A nanobody against a Chloroflexota nucleotidyltransferase

A phenylalanine on a helix of the target, a nucleotidyltransferase from a Chloroflexota bacterium, is surrounded by residues from CDR1, CDR2 and the framework of our starting nanobody. All structures and effects described here are computed, and real binding may differ.

The target sequence is MTLARLRSRRDDILRIVTANGASNVRVFGSVARAGAGPESDVDLLVDLPSDCRGFDFFGVLDEMRENLRSILACEVDVLSIRGVTAEAQEVADRIRREAIPL

The starting nanobody is QVQLVESGGGLVQPGGSLRLSCAASGFIGEIIAMGWYRQAPGKQRELVARFASGGRTDYADSVKGRFTISGDNAKNTVYLQMNSLKPEDTAVYYCNAKFGFFTPRGPTYDYWGQGTQVTVSS

Predicted structure:
């Protein structure tokens, strides 16, 4: 999956993401760095509403991931960054710096 | 500091009921799963019931139909309703909570309660 090919599906991606209450879709990883080949995974960063927490948080991310895998026909990972310990902060900062708007 | 507060264990006669609860606090990330394992003397710890993010539940075959796990999202708490208790349910019941950041496929953090004794005997 290349960035240009991913962006051609932007409306379908946004439909799935907003249907799950998420927003601010960004791309990171190999697709964002233009190092992606045809078989590259898609890494998406989204924002979730503040009331999406506890037992619902990862369930919503997994639902988006499965629906996106179905329409994009490739491996997809959907992440959201919320409140982190110091140990996870470096990873969070790196993802946020790398991420670009879809 | 993550804390798991367990309650609800005790002594009960066969056919009786107990309700266990476990509340998690002190973790900034999000819940992947919470649930109950049990360990009888001389046996390995085994899964009893698990409540996963998204509302999925898992049960050991030996407790299906008798035990029900449920979650309270506002309190990061799970409850285990144990009905029709049998002597073979006698064990220490341990709460387990698994947390993560960003994605459920990333690093996870497991925490265990101190355990609560359930004894089913006359």
């Amino acid at each position: 999956m290349t960035l240009a090919r991913l962006r051609s599906r932007r409306d379908d991606i946004l439909r799935i993401v907003t249907a799950n209450g998420a927003s601010n879709v960004r791309v990171f990883g190999s697709v964002a760095r233009a190092g992606a080949g045809p078989e590259s995974d898609v890494d998406l960063l989204v924002d979730l509403p503040s009331d999406c927490r506890g037992f619902d948080f990862f369930g919503v991310l997994d639902e988006m991931r499965e629906n996106l895998r179905s329409i994009l026909a490739c491996e997809v990972d959907v992440l959201s960054i919320r409140g982190v310990t110091a140990e996870a902060q470096e990873v969070a900062d790196r993802i946020r710096r790398e991420a670009i708007p879809l | 500091q993550v804390q798991l507060v367990e309650s609800g264990g005790g002594l009960v006669q066969p056919g009786g009921s107990l309700r266990l609860s476990c509340a998690a606090s002190g973790f900034i990330g999000e819940i992947i799963a919470m649930g109950w394992y049990r360990q009888a003397p001389g046996k390995q710890r085994e899964l009893v019931a698990r409540f996963a993010s998204g509302g999925r539940t898992d049960y050991a075959d030996s407790v299906k139909g008798r035990f029900t796990i449920s979650g309270d999202n506002a309190k990061n708490t799970v409850y285990l309703q144990m009905n029709s208790l049998k002597p073979e349910d006698t064990a220490v019941y341990y709460c387990n909570a698994k947390f993560g950041f960003f994605t459920p496929r990333g690093p996870t953090y497991d925490y265990w309660g101190q355990g609560t004794q359930v004894t089913v005997s006359s």

Numbering runs sequentially along each chain, without an antibody scheme. That phenylalanine is the target's Phe55. Every mutation is in the binder, and each mutant is compared with the parent sequence, the best design up to that point.

The first mutant is Ile31Tyr, in CDR1, where isoleucine rests against the target's Gly54 and Phe55. The predicted effect on binding is strongly unfavorable. Tyrosine keeps both contacts, while the binder's Ser53 loses its hydrogen bonds to the target backbone. The contacts leave the cause uncertain, but the ring may be too bulky here.

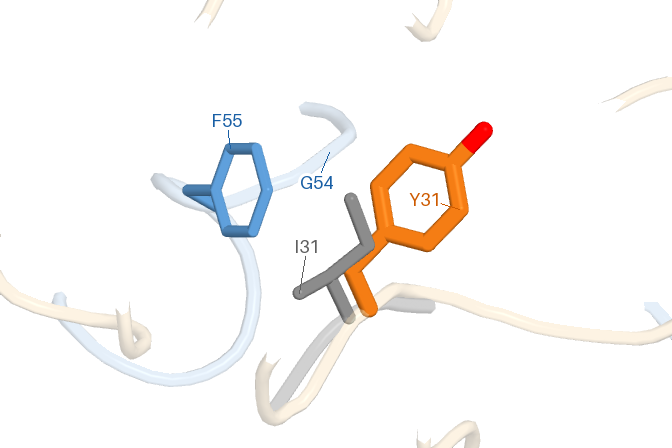
Ile31Tyr beside the target's Gly54 and Phe55, with the old side chain gray, the new one orange and target residues blue. Here and below, any dashes link polar atoms that lie close in one sampled model; the description keeps to bonds found in a majority of the models.

Next, Ser53Arg comes with Pro104Lys. Ser53 in CDR2 hydrogen-bonds to the backbone of the target's Phe55, Phe58 and Gly59, and Pro104 in CDR3 lies against Phe58. Checked computationally, the pair looks like a major downgrade. No reliable binding arrangement emerges, and this mutant alone cannot tell us which mutation is responsible.

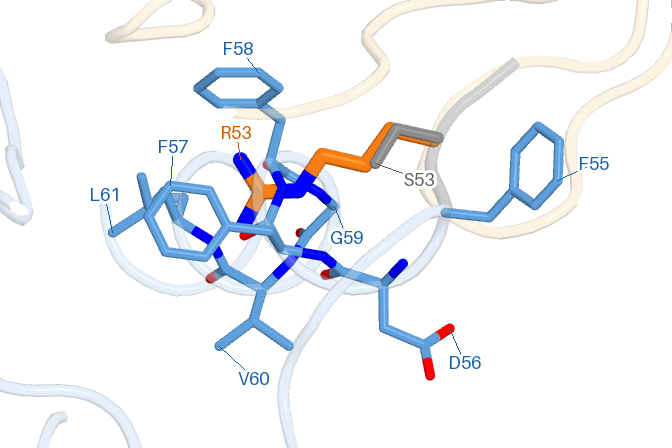
Ser53Arg, overlaid on the parent pose, near the target's Phe55 to Leu61.

Glu30Val and Ile31Met change neighbors in CDR1. Glu30 touches the target's Arg53, Phe57 and Phe58, hydrogen-bonds to the Gly54 backbone and forms a salt bridge with Arg82; Ile31 covers Gly54 and Phe55. Predicted affinity falls sharply, and the binder's placement becomes uncertain. Valine cannot make glutamate's polar interactions, although methionine may share the blame.

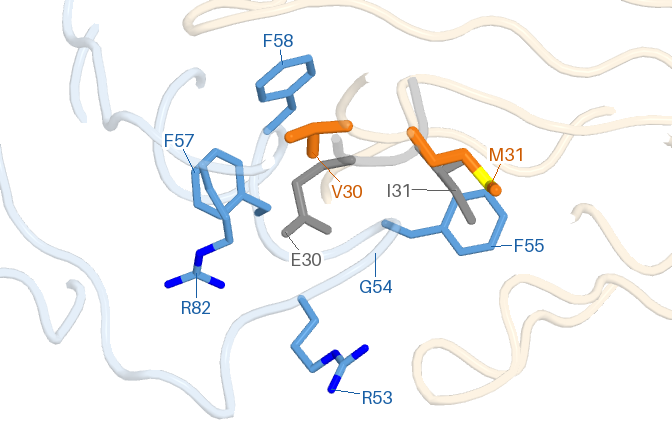
Glu30Val and Ile31Met with the target's Arg53, Gly54, Phe55, Phe57, Phe58 and Arg82.

Glu30Lys reverses the charge facing the target's Arg82, and Gly100Gln adds a side chain where CDR3 only grazes the target's Phe58. This mutant is expected to bind far more weakly than the parent sequence. It has no dependable pose. Repulsion between lysine and the nearby arginines is plausible, as is crowding by glutamine.

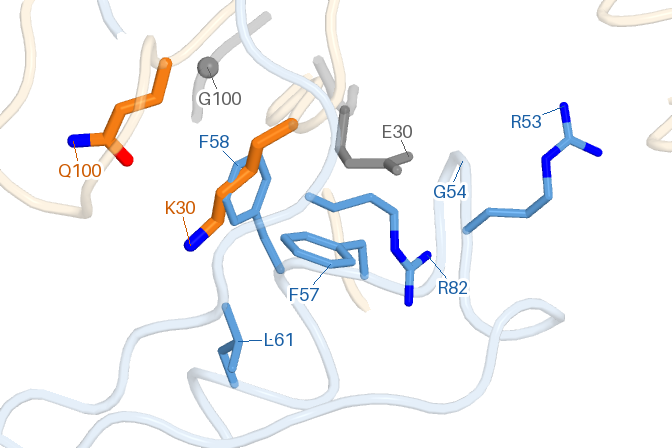
Glu30Lys and Gly100Gln, overlaid on the parent pose, near the target's Arg53, Phe57, Phe58 and Arg82.

Ala52Leu enlarges a CDR2 residue with no consistent target contact. The predicted effect is essentially nil. Leucine makes no lasting contact either, so its extra hydrophobic surface presumably goes unused.

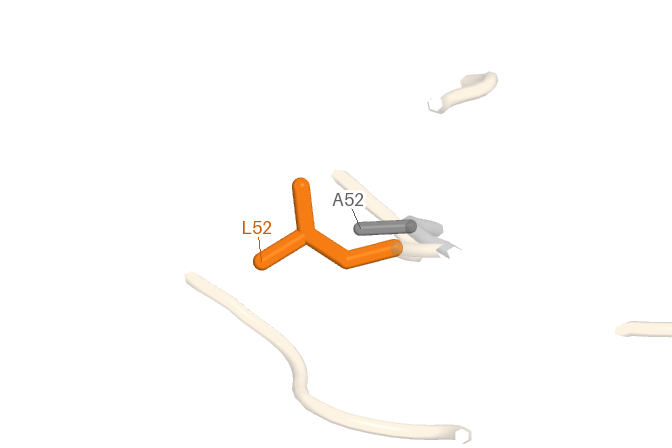
Ala52Leu, with no target residue close enough to draw.

Gly54Asp is paired with Phe102Tyr. The binder's Gly54 makes a backbone hydrogen bond with the target's Phe55, while Phe102 in CDR3 nestles among the target's Leu79, Ile81, Val84, Ala88, Val91 and Ala92. In silico, this looks like a severe setback. Asp54 loses touch with the target, and the binder's Ser53 loses its backbone bonds. Tyr102 retains a backbone bond to the target's Ser80 but packs only against Ile81 and Val91. A hydroxyl may suit this nonpolar patch poorly, though the two mutations cannot be separated.

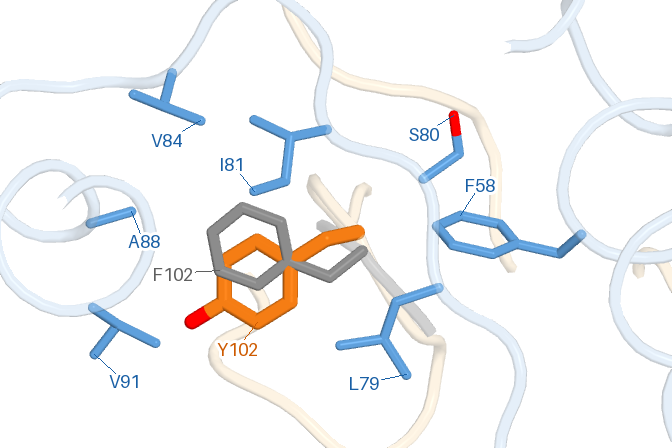
Phe102Tyr among the target's Leu79, Ile81, Val84, Ala88 and Val91.

Phe51Ile and Ser53Gln alter two CDR2 residues that both touch the target's Phe55, with serine also bonding to the backbone there. Modelled affinity drops steeply. There is no trustworthy complex to inspect; losing contact between aromatic rings is one possible cause.

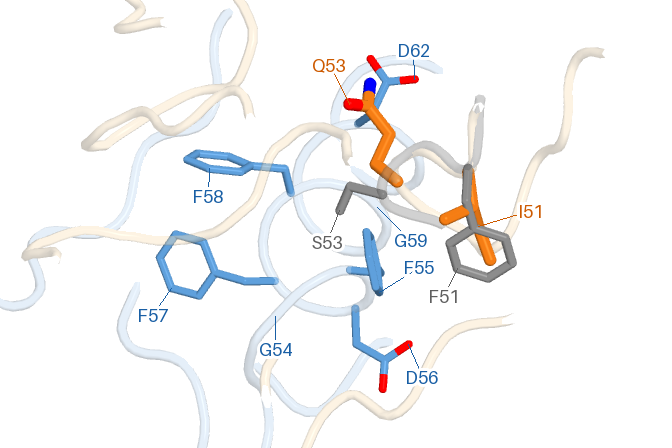
Phe51Ile and Ser53Gln near the target's Phe55, Phe58, Gly59 and Asp62.

Ile31Pro returns to the residue covering the target's Gly54 and Phe55. The mutant is expected to match the parent sequence. Proline keeps both contacts, and the binder's Thr103 gains a hydrogen bond to the target's Asp77. The binder's Ser53 again loses backbone bonds, which suggests that they are dispensable and that a compact nonpolar residue suffices at position 31.

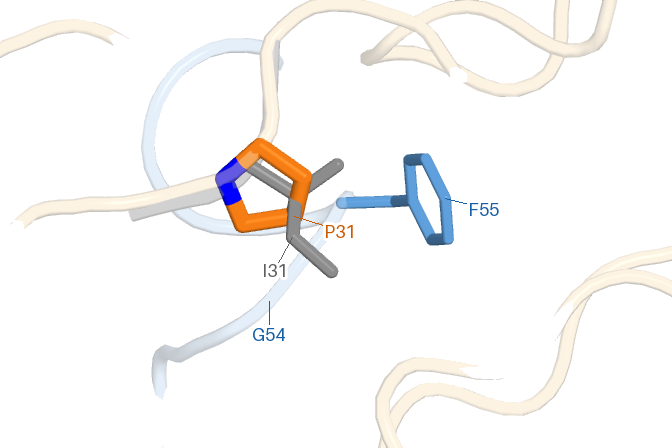
Ile31Pro beside the target's Gly54 and Phe55.

Gly100Tyr puts a ring where glycine scarcely reaches the target's Phe58. The computed effect on binding is unfavorable. Tyrosine packs against the target's Phe57 and Phe58 and bonds to the Ser80 backbone, but the binder's Phe102 trades its own Ser80 bond for bonds to Arg82 and Gly83, and Glu30 loses Phe58. The new contacts apparently come at the cost of displacing well-placed neighbors.

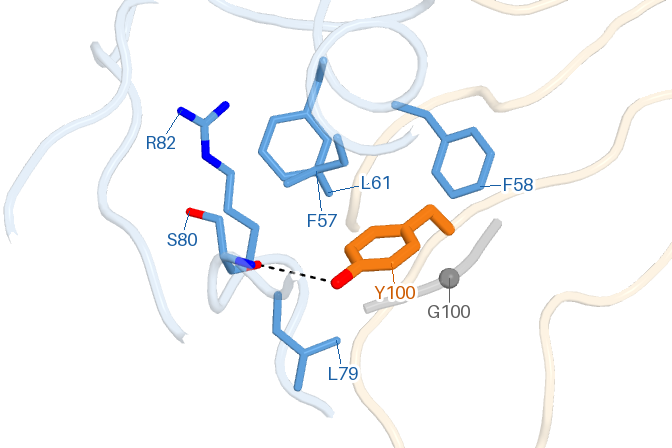
Gly100Tyr near the target's Phe57, Phe58, Ser80 and Arg82.

Ser53Arg now appears alone, replacing the serine that bonds to the target's helix backbone. In the model, it looks like a wash. Arginine lies along the target's Phe58 and Gly59 and forms a salt bridge with Asp62, perhaps offsetting the interactions given up. The earlier double mutant's loss therefore points to Pro104Lys, alone or in combination.

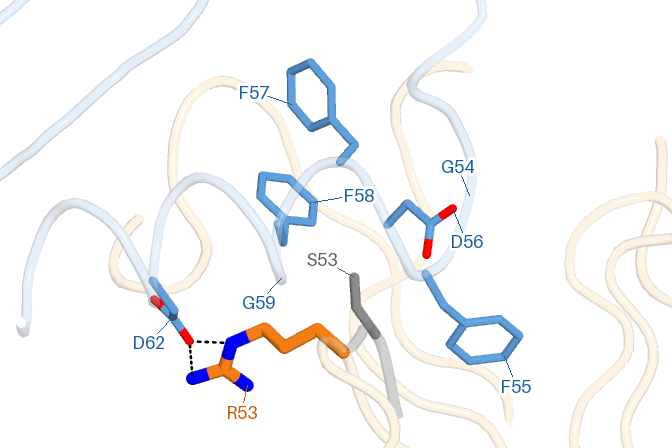
Ser53Arg near the target's Phe55, Phe58, Gly59 and Asp62.

Ala52Arg and Gly100Asp introduce charges at two peripheral positions: alanine has no stable contact, and glycine just brushes the target's Phe58. Predicted affinity goes down a long way, with no convincing pose. Given the tyrosine result, position 100 may need to stay small, but arginine could also be at fault.

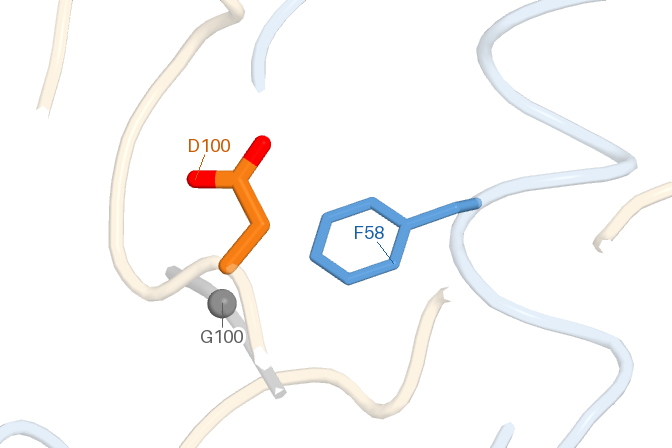
Gly100Asp, overlaid on the parent pose, beside the target's Phe58.

Glu30Thr changes only the glutamate that pairs with the target's Arg82 and bonds to its Gly54 backbone. We expect a large loss in affinity relative to the parent sequence. The model cannot place the binder with confidence. Threonine is short and uncharged, so this position probably needs glutamate's reach and charge, consistent with the valine and lysine mutants.

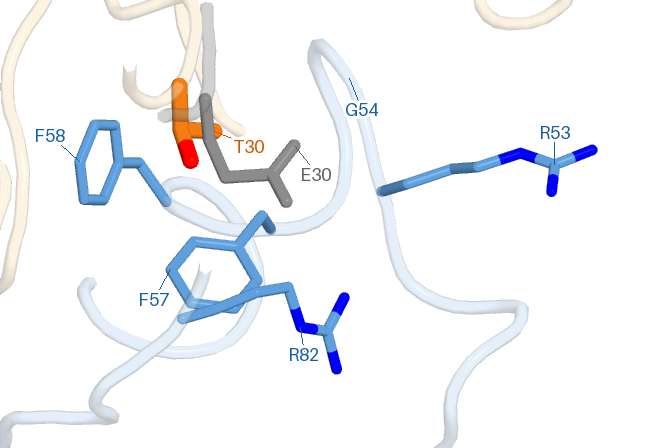
Glu30Thr near the target's Arg53, Gly54, Phe57, Phe58 and Arg82.

Gly29Val joins Ser53Arg. Gly29 in CDR1 lightly touches the target's Gly83, and Ser53 bonds to the helix backbone. The predicted effect is highly unfavorable. Arg53 in the binder makes the same contacts as when it was neutral alone, while Val29 makes no persistent contact. That implicates valine, perhaps because the loop needs glycine's backbone freedom next to Glu30.

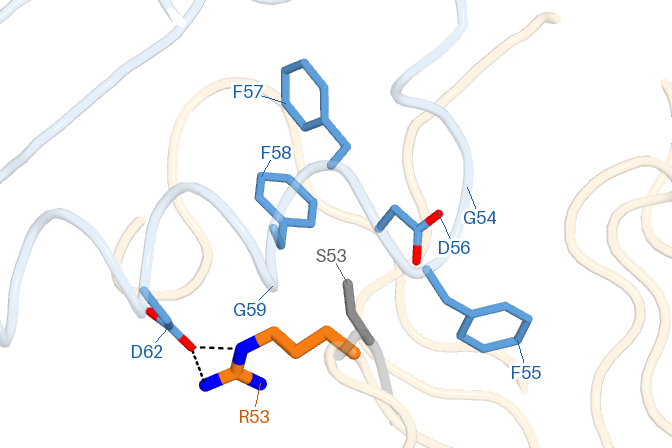
Ser53Arg in this double mutant, near the target's Phe58, Gly59 and Asp62.

Met34His replaces a CDR1 methionine that presses against the target's Phe55. Computationally, it looks like a substantial downgrade, and the pose becomes unreliable. A rigid, polar imidazole is probably a poor substitute for a flexible nonpolar chain that can mold itself to the ring.

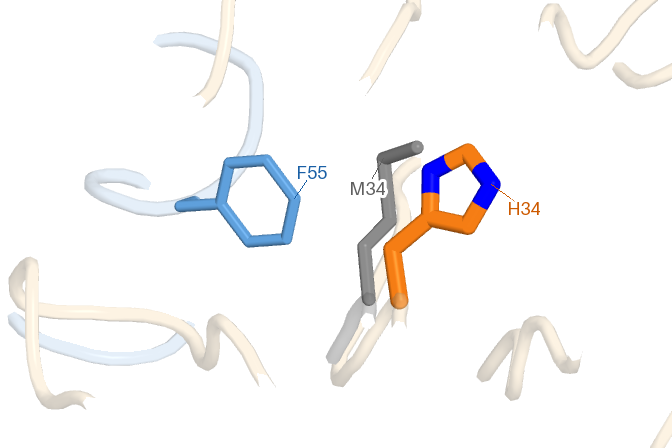
Met34His beside the target's Phe55.

Pro104Leu changes the CDR3 proline resting on the target's Phe58. Predicted affinity holds steady. Leucine keeps that contact and reaches the target's Asp62; the binder's Thr103 gains a bond to Asp77, while Arg105 stops packing against the target's Arg65. Nonpolar contact seems to matter more here than proline's rigidity.

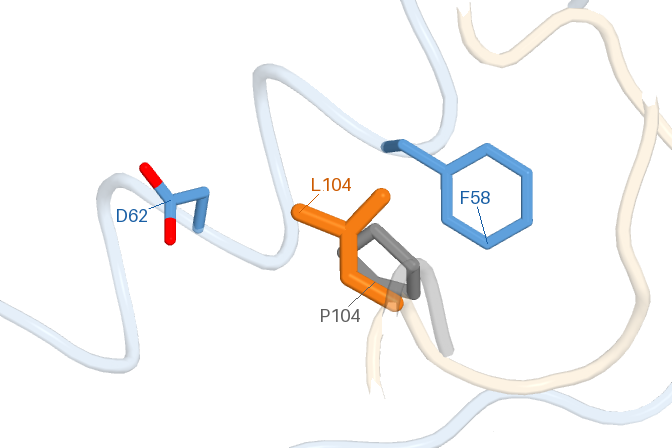
Pro104Leu beside the target's Phe58 and Asp62.

Ile31Leu comes with Phe101Gln. Ile31 covers the target's Gly54 and Phe55, and Phe101 in CDR3 lies across its Gly83, Val84, Thr85 and Ala88. The mutant is expected to gain affinity and becomes the new parent sequence. Leucine keeps isoleucine's contacts. Glutamine hydrogen-bonds to the Gly83 and Thr85 backbone and the Thr85 side chain, and the binder's Ile28 also reaches Thr85, while Ser53 loses its backbone bonds. An amide may suit this loop's polar groups better than a phenyl ring, but neither mutation is tested alone.

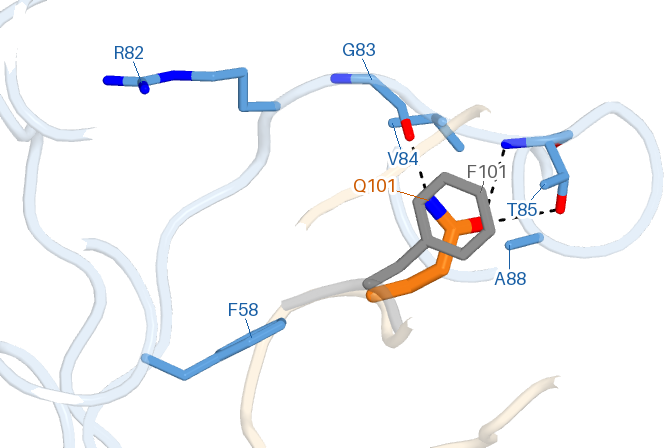
Phe101Gln near the target's Gly83, Val84, Thr85 and Ala88.

Leu31Ser shrinks the newly installed leucine over the target's Gly54 and Phe55. The computed effect on binding is very unfavorable. Serine touches only Phe55, the binder's Ile28 comes away from the target's Gly83 and Val84, and the binder's Gly54 loses its backbone bond to Phe55. Together with tyrosine and proline, this suggests that position 31 needs moderate nonpolar bulk.

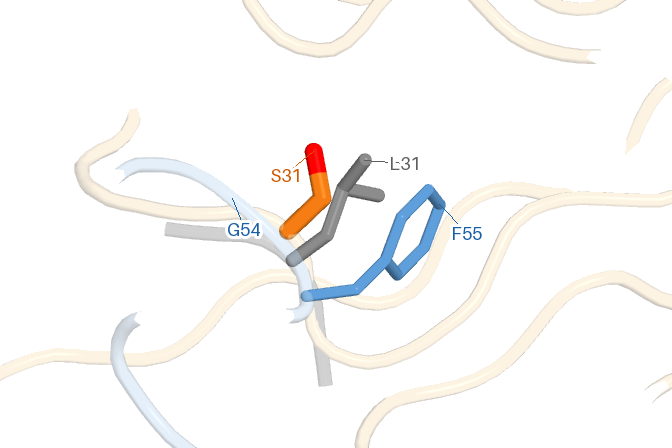
Leu31Ser beside the target's Gly54 and Phe55.

Ser53Tyr replaces a serine that, in the current parent sequence, merely touches the target's Phe58. In silico it looks like an upgrade, and it is carried forward. Tyrosine spreads over the target's Phe58, Gly59 and Asp62, although the binder's Gly54 loses its backbone bond to Phe55. Arginine covered the same residues without benefit in the earlier background, so a flat ring may fit this helix face better.

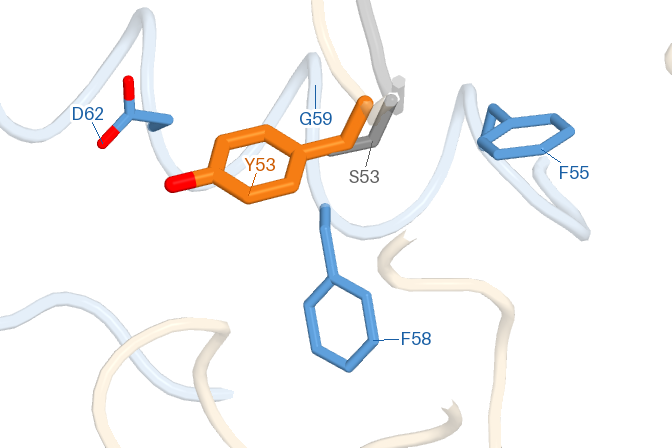
Ser53Tyr near the target's Phe55, Phe58, Gly59 and Asp62.

Phe51Tyr adds a hydroxyl to the CDR2 ring that meets the target's Phe55. Modelled affinity stays about level, and the parent sequence is retained. Tyrosine keeps the contact, and its hydroxyl appears to add nothing.

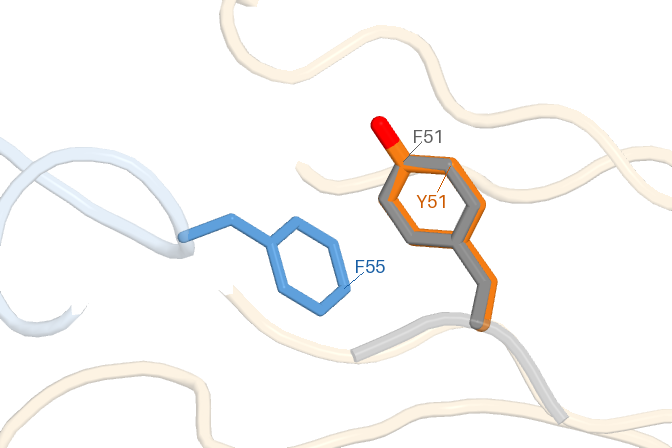
Phe51Tyr beside the target's Phe55.

The best design overall carries Ile31Leu, Ser53Tyr and Phe101Gln. It has a confidently modelled interface and is predicted to bind far better than the starting nanobody.

Its sequence is QVQLVESGGGLVQPGGSLRLSCAASGFIGELIAMGWYRQAPGKQRELVARFAYGGRTDYADSVKGRFTISGDNAKNTVYLQMNSLKPEDTAVYYCNAKFGQFTPRGPTYDYWGQGTQVTVSS

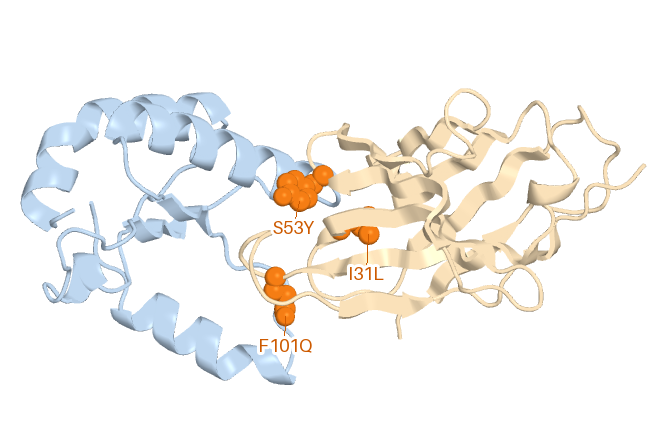
The final complex, with the target pale blue, the binder pale orange and side chains that differ from the start as orange spheres.

The predictions favor a binder that encloses the target's Phe55 with a medium aliphatic residue at 31, methionine at 34 and an aromatic ring at 51. They favor Glu30 facing the target's Arg53 and Arg82, Tyr53 along the helix at Phe58, and a nonpolar residue at 104. In CDR3, Phe102 fills the hydrophobic patch, and Gln101, favored together with Leu31, bonds to the target's Thr85. The binder's Asn73 hydrogen bonds and Arg105 salt bridges to the target's Asp62 and Asp77 persist, but are untested by mutation. The predictions argue against replacing Glu30, putting tyrosine or serine at 31 or histidine at 34, and enlarging the glycines at 29 and 100.